The binder covers a largely helical surface of the bacterial transcription antitermination protein NusB, where hydrophobic side chains lie among charged residues and short loops.

NusB sequence: MSAAERSTPLDKSRSRRRLARELALKGVYQWLLTGHDLAAIEQQLAEEADFPHTDHLLMLELLRTAIRHADAFRAKLAPFSRRAITDLDPIEHAILLIAAAEFAGHPETNHRVIIDEAIELAKRYGADEGYKFVNGVLDRFAKRERAVEFTSRS

Starting minibinder, 66 residues: NEIIEYLIELAKKLNHKEFHKELKKYLDELSKREAWIVAALMMSYMEEFKKERRKERRKERRKERR

The predicted pose of the binder on its target:
């Protein structure tokens, strides 16, 4: 069997969703810095080299939900953060908003996946040790938002 | 380019809030496409900065153990 036959639809789907979260991060970060409207941000994302390879529906839903409901998500995240959410590094701020959006809109995605992907983005782009902060906030947030995932039941 | 190097030097000197305020002012002077590119480059800088700090900490731990 050739190497090409070892690439599965599940592997491609996971790669597309990972890229969707990364592109959503770029968009939310831009929004935090500039306040450009959502249509302009979506237009810029459509011109990214990686855009053809992403899960477009996930990317757009994460971006739109994070920006549209940012104040509500900030309020929900605030009890788990020692610092005001608005005082955070903009990368970590954007990661938290995107994760909150995924928790709200994608009950089919287990909290461990959402948190692990957020941590990887924080390690790559965030402040030193910022991934520990992101992990701590999201662990507590997930226990509230996904209580069913933490119980021993069938 | 010199503009990115300027912003990188500000990031080293300013705290998070002050740098972000200055970055926002600079981005407001740019077209939407240029602002996108500069912001994306600052994201890439964060990754490179972390690599350099990890190298520096490793050297410091070696000196501390001597």
């Amino acid at each position: 069997m050739s190497a090409a036959e070892r690439s599965t639809p599940l592997d491609k789907s996971r790669s597309r969703r990972r890229l969707a979260r990364e592109l959503a991060l770029k968009g939310v970060y831009q929004w935090l810095l500039t306040g450009h409207d959502l249509a302009a941000i979506e237009q810029q994302l459509a011109e990214e080299a990686d855009f053809p390879h992403t899960d477009h529906l996930l990317m757009l839903e994460l971006l739109r939900t994070a920006i549209r409901h940012a104040d509500a998500f900030r309020a929900k995240l605030a009890p788990f953060s020692r610092r005001a959410i608005t005082d955070l590094d903009p990368i970590e701020h954007a990661i938290l908003l995107i994760a909150a959006a995924e928790f709200a809109g994608h009950p089919e995605t287990n909290h461990r996946v959402i948190i692990d992907e957020a941590i990887e983005l924080a390690k790559r782009y965030g402040a030193d040790e910022g991934y520990k902060f992101v992990n701590g906030v999201l662990d507590r947030f997930a226990k509230r938002e996904r209580a069913v995932e933490f119980t021993s039941r069938s | 380019n010199e503009i990115i190097e300027y912003l990188i030097e500000l990031a080293k000197k300013l705290n998070h809030k002050e740098f972000h305020k200055e970055l926002k002012k600079y981005l407001d002077e740019l077209s939407k496409r240029e602002a996108w590119i500069v912001a994306a480059l600052m994201m890439s800088y964060m990754e490179e900065f972390k690599k350099e700090r990890r190298k520096e900490r490793r050297k410091e731990r070696r000196k501390e153990r001597r």

All structures and binding effects here come from computation, not measurement. Each design edits the binder that is best so far, called the current lead.

## Design 1

Problem: Is M43W predicted to strengthen or weaken the complex with NusB?

Solution: Weaken it, so the starting binder stays. M43, in binder helix 3, nestles among target L25, K26, Y29, I91 and Y125. With tryptophan, the binder cannot be placed reliably. Its rigid rings are probably too bulky for a pocket that suits flexible methionine.

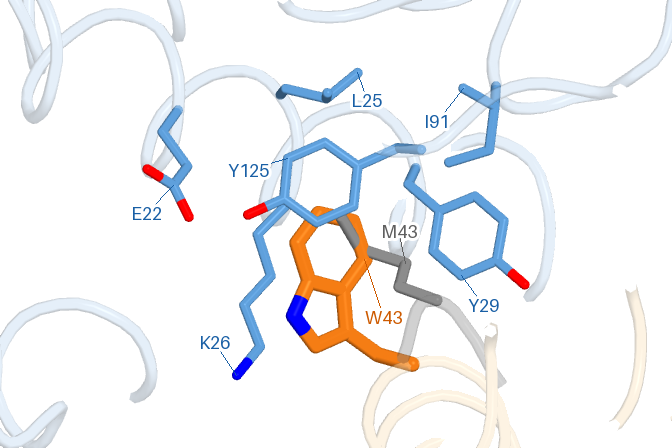
M43W, with the old side chain gray, the new one orange and target residues, including L25, Y29 and Y125, blue. Throughout, dashed lines are the polar contacts of just the one model drawn; the text follows the consensus of the predictions, so the two can differ.

## Design 2

Problem: Is the R33Y variant expected to bind more tightly than the current lead?

Solution: No, less tightly, and it is dropped. R33, in binder helix 3, hydrogen-bonds to target Q44 and forms a salt bridge with target E47. Tyrosine removes the charge and adds a ring. Either might matter, but the variant's placement is too uncertain to tell.

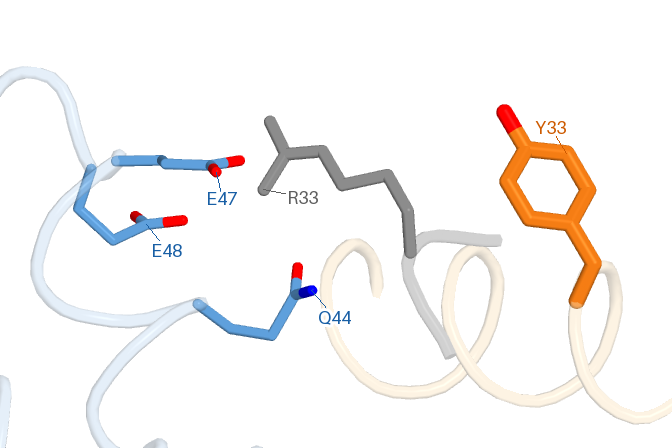
R33Y laid onto the earlier pose, beside target Q44, E47 and E48.

## Design 3

Problem: Does H16P leave predicted binding better or worse?

Solution: Neither; it looks about equal, and histidine stays. H16, in binder helix 2, rests against target D89, which proline only grazes. That contact seems to contribute little.

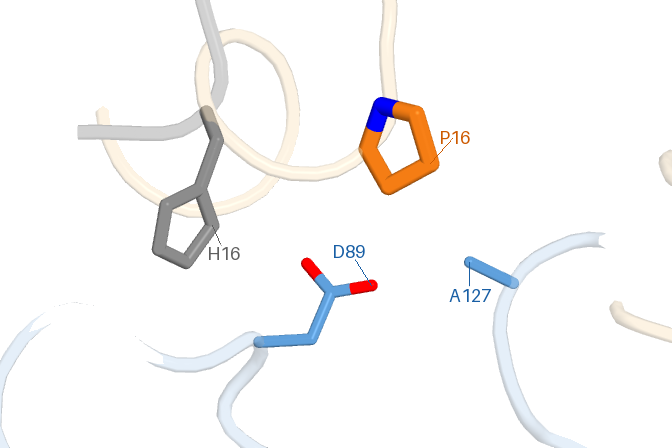
H16P near target D89 and A127, with the old binder laid onto the new pose.

## Design 4

Problem: Does A35F strengthen or weaken the modelled complex?

Solution: It weakens it greatly and is discarded. A35, in binder helix 3, just brushes target Q30, T34 and H36. Phenylalanine yields no dependable binding arrangement, suggesting too little room for a ring.

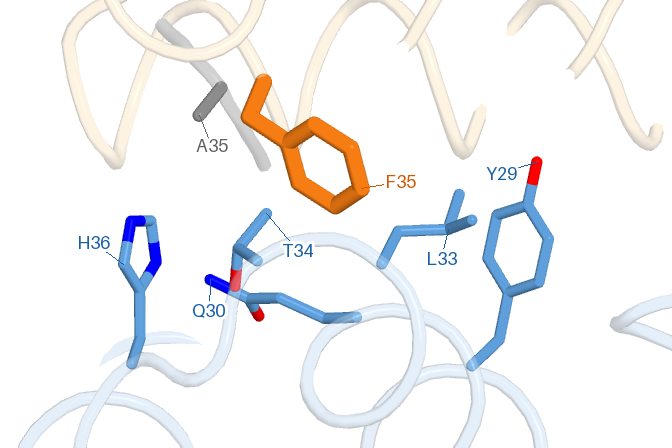
A35F beside target Q30, T34 and H36.

## Design 5

Problem: Is the K24G variant predicted to bind more tightly than the current lead?

Solution: No, far less tightly, so lysine stays. K24, in binder helix 2, lies against target L33, while the variant's position is uncertain. Glycine removes the side chain and may also loosen the helix.

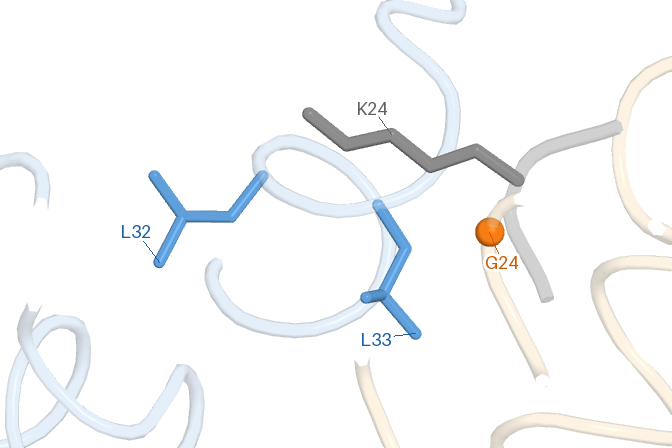
K24G beside target L32 and L33.

## Design 6

Problem: Tell me whether K50N leaves predicted binding better or worse.

Solution: Far better, and this becomes the current lead. K50, in binder helix 3, leans on target K123 and R124, hydrogen-bonds to the G126 backbone and pairs with D128. Asparagine gives up that salt bridge but hydrogen-bonds to the target backbone at K123, R124 and G126, still touching R124. Its short amide appears well suited to capping the end of this target helix. Binder M46 also gains packing against target I91, and binder R53 against target D128.

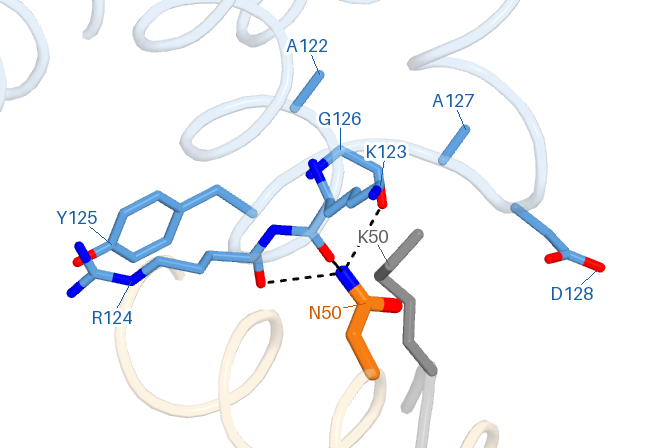
K50N with target K123, R124, G126 and D128.

## Design 7

Problem: With K50N in place, does H16P strengthen or weaken the computed complex?

Solution: It does neither and is not kept. Binder H16 now hydrogen-bonds to target D89 and touches G126 and A127. Proline makes no lasting contact, and binder H20 loses its own bond to D89. These loop contacts appear dispensable.

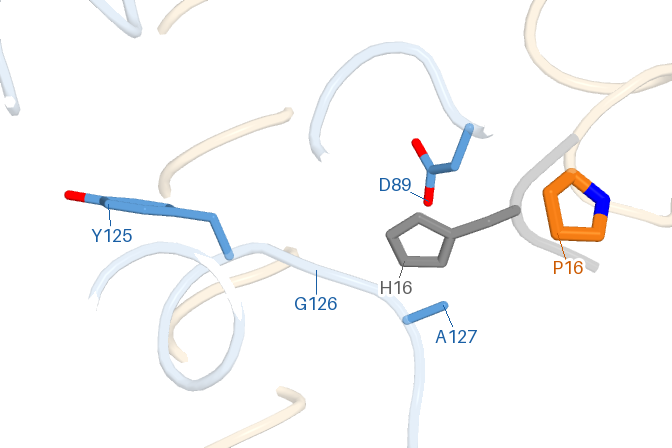
H16P near target D89, G126 and A127.

## Design 8

Problem: Is the R33K variant expected to bind more tightly than the current lead?

Solution: No, about as tightly, so arginine stays. Lysine keeps the charge but scarcely reaches target Q44 and E47, suggesting that arginine's bonds to them add little here.

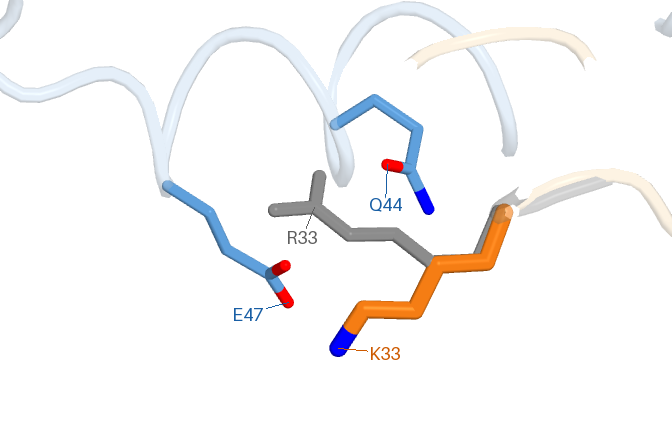
R33K beside target Q44 and E47.

## Design 9

Problem: Does R33I leave predicted binding better or worse?

Solution: Neither, and the current lead stands. Isoleucine gives up arginine's bonds and only skims target Q44. Binder W36 and M43 lose some packing, while new contacts may compensate: binder H16 with target I91 and Y125, and binder K17 with target D87. Tyrosine's earlier setback may therefore reflect its shape, or the absence of K50N, more than lost charge alone.

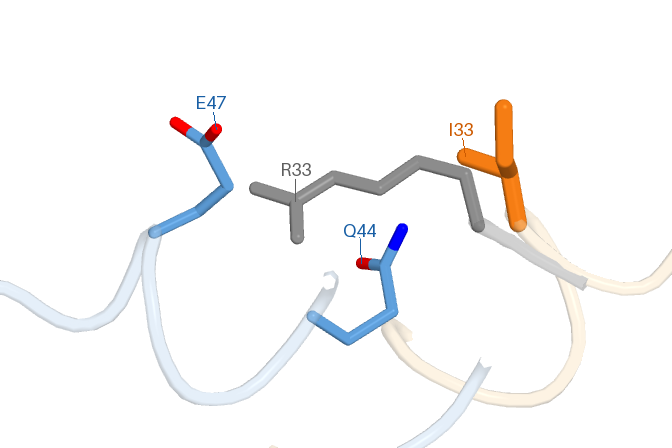
R33I beside target Q44 and E47.

## Design 10

Problem: Is R57Q predicted to strengthen or weaken the complex?

Solution: Neither, so it is set aside. R57, in binder helix 3, forms salt bridges with target D128 and E129, whereas glutamine hardly meets D128. Binder K17 also loses its bridge to target D87. Such pairs may be worth little where water competes for the charges.

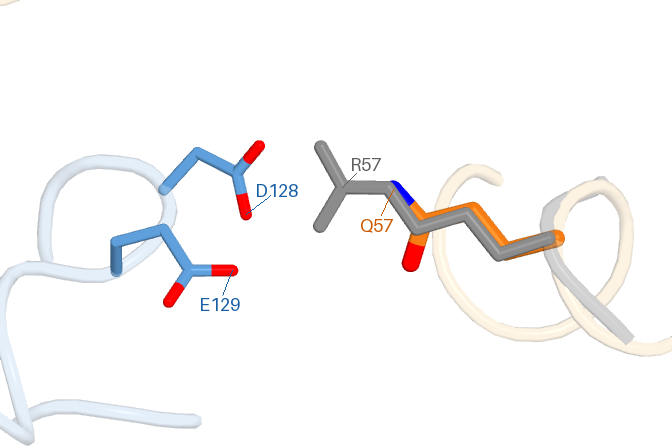
R57Q near target D128 and E129.

## Design 11

Problem: Is the N50P variant predicted to bind more tightly than the current lead?

Solution: No, far less tightly, so asparagine stays. Proline cannot donate hydrogen bonds to the target backbone at K123, R124 and G126, and it holds no stable contact. Binder K17, M46 and R53 lose contacts too. The missing cap and a distorted binder helix could both contribute.

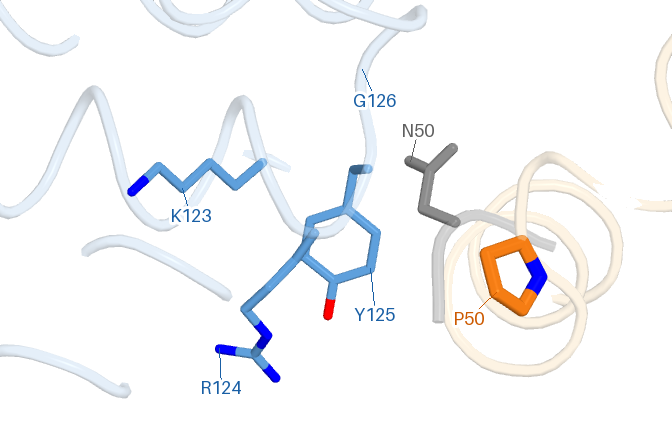
N50P with target K123, R124 and G126.

## Design 12

Problem: Tell me whether R57A leaves computed binding better or worse.

Solution: Neither; it looks about equal, and the current lead remains. Alanine loses touch with target D128 and E129, and binder K17 again loses its bridge to target D87. As with glutamine, these salt bridges seem optional.

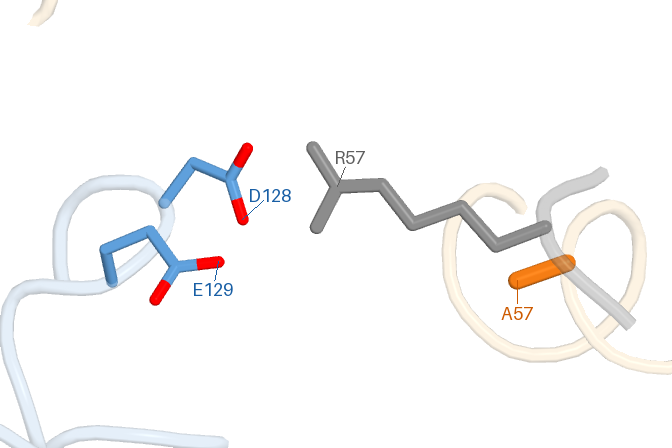
R57A near target D128 and E129.

## Design 13

Problem: Does L23F strengthen or weaken the modelled complex?

Solution: It strengthens it and joins K50N in the current lead. L23, in binder helix 2, contacts target L33. Phenylalanine reaches target T34 as well, plausibly burying more nonpolar surface. Elsewhere, binder W36 gains target I41 and binder R54 pairs with target E120, although binder H16 loses its loop packing and binder E47 approaches the like-charged target E22.

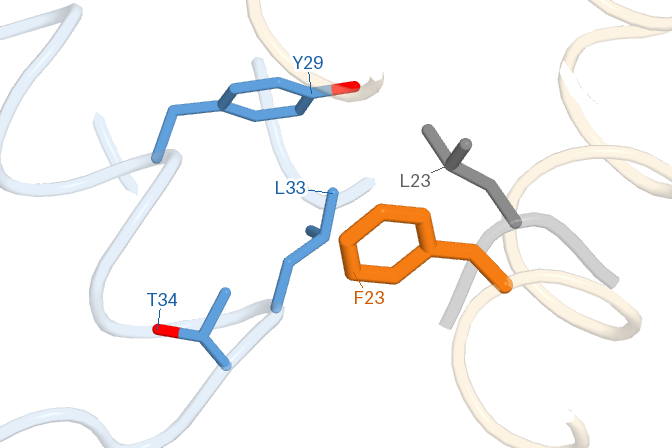
L23F beside target Y29, L33 and T34.

## Design 14

Problem: Is the K32P variant expected to bind more tightly than the current lead?

Solution: No, about as tightly, and it is not adopted. Binder K32 rests on target H36, which proline only brushes. The position lies near the start of helix 3, which may explain why proline is tolerated.

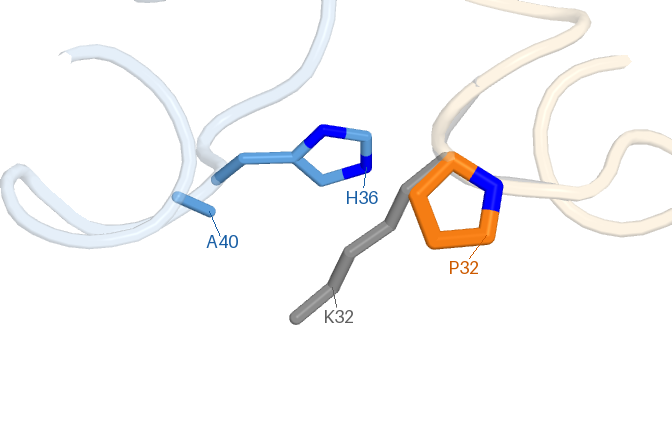
K32P near target H36 and A40.

## Design 15

Problem: Does R54M leave predicted binding better or worse?

Solution: Neither, so arginine stays. R54, in binder helix 3, pairs with target E120 and lies against K123. Methionine keeps neither contact, but binder E47 no longer sits close to target E22, perhaps offsetting the loss.

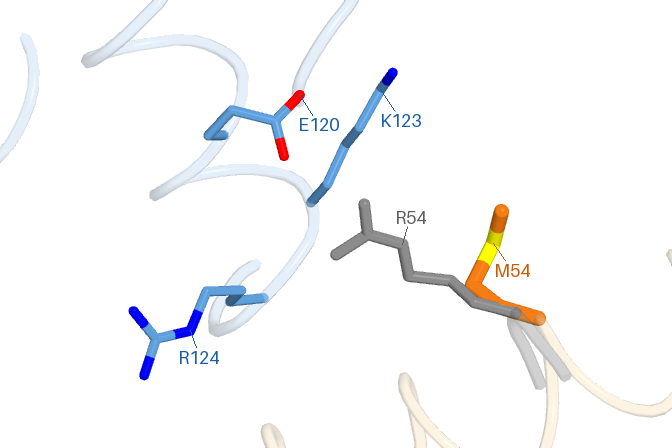
R54M near target E120, K123 and R124.

## Design 16

Problem: Is W36T predicted to strengthen or weaken the complex?

Solution: Weaken it greatly, so tryptophan stays. W36, in binder helix 3, spreads across target Q30, I41, Q44, L45 and E48, hydrogen-bonding to E48 and, through its backbone, to Q30. Threonine touches only target Q30, H36 and Q44 and is probably too small to fill the site. Binder F23 and L27 lose target T34, and gains by binder H16 and H20 do not make up the difference.

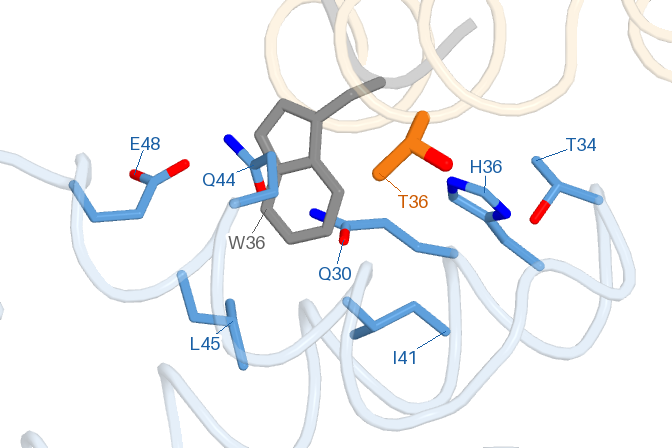
W36T among target Q30, I41, Q44, L45 and E48.

## What NusB wants from a binder

The best design is L23F+K50N, with a confidently modelled interface and far better predicted binding than the starting binder.

Final sequence: NEIIEYLIELAKKLNHKEFHKEFKKYLDELSKREAWIVAALMMSYMEEFNKERRKERRKERRKERR

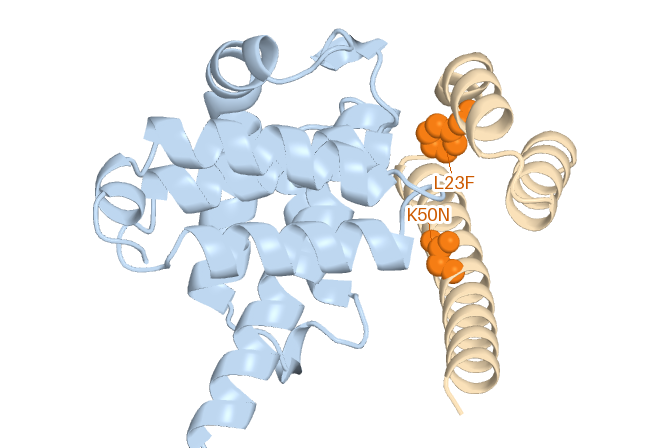
The final complex, with NusB pale blue, the binder pale orange and the L23F+K50N side chains as orange spheres.

The predictions favor a short amide at binder position 50 that hydrogen-bonds to the target backbone at K123, R124 and G126, and an aromatic ring at 23 against target L33 and T34. They also favor keeping a broad tryptophan at 36, between target Q30 and E48, and a flexible methionine at 43, beside target Y29 and Y125.

Binder positions 16, 32, 54 and 57 tolerate the edits tried, as does 33 for lysine and isoleucine, so close fit and backbone hydrogen bonds appear to matter more than peripheral salt bridges. The predictions disfavor bulky rings at binder positions 35 and 43, a small side chain at 36, glycine at 24, proline at 50 and, at least in the starting binder, tyrosine at 33.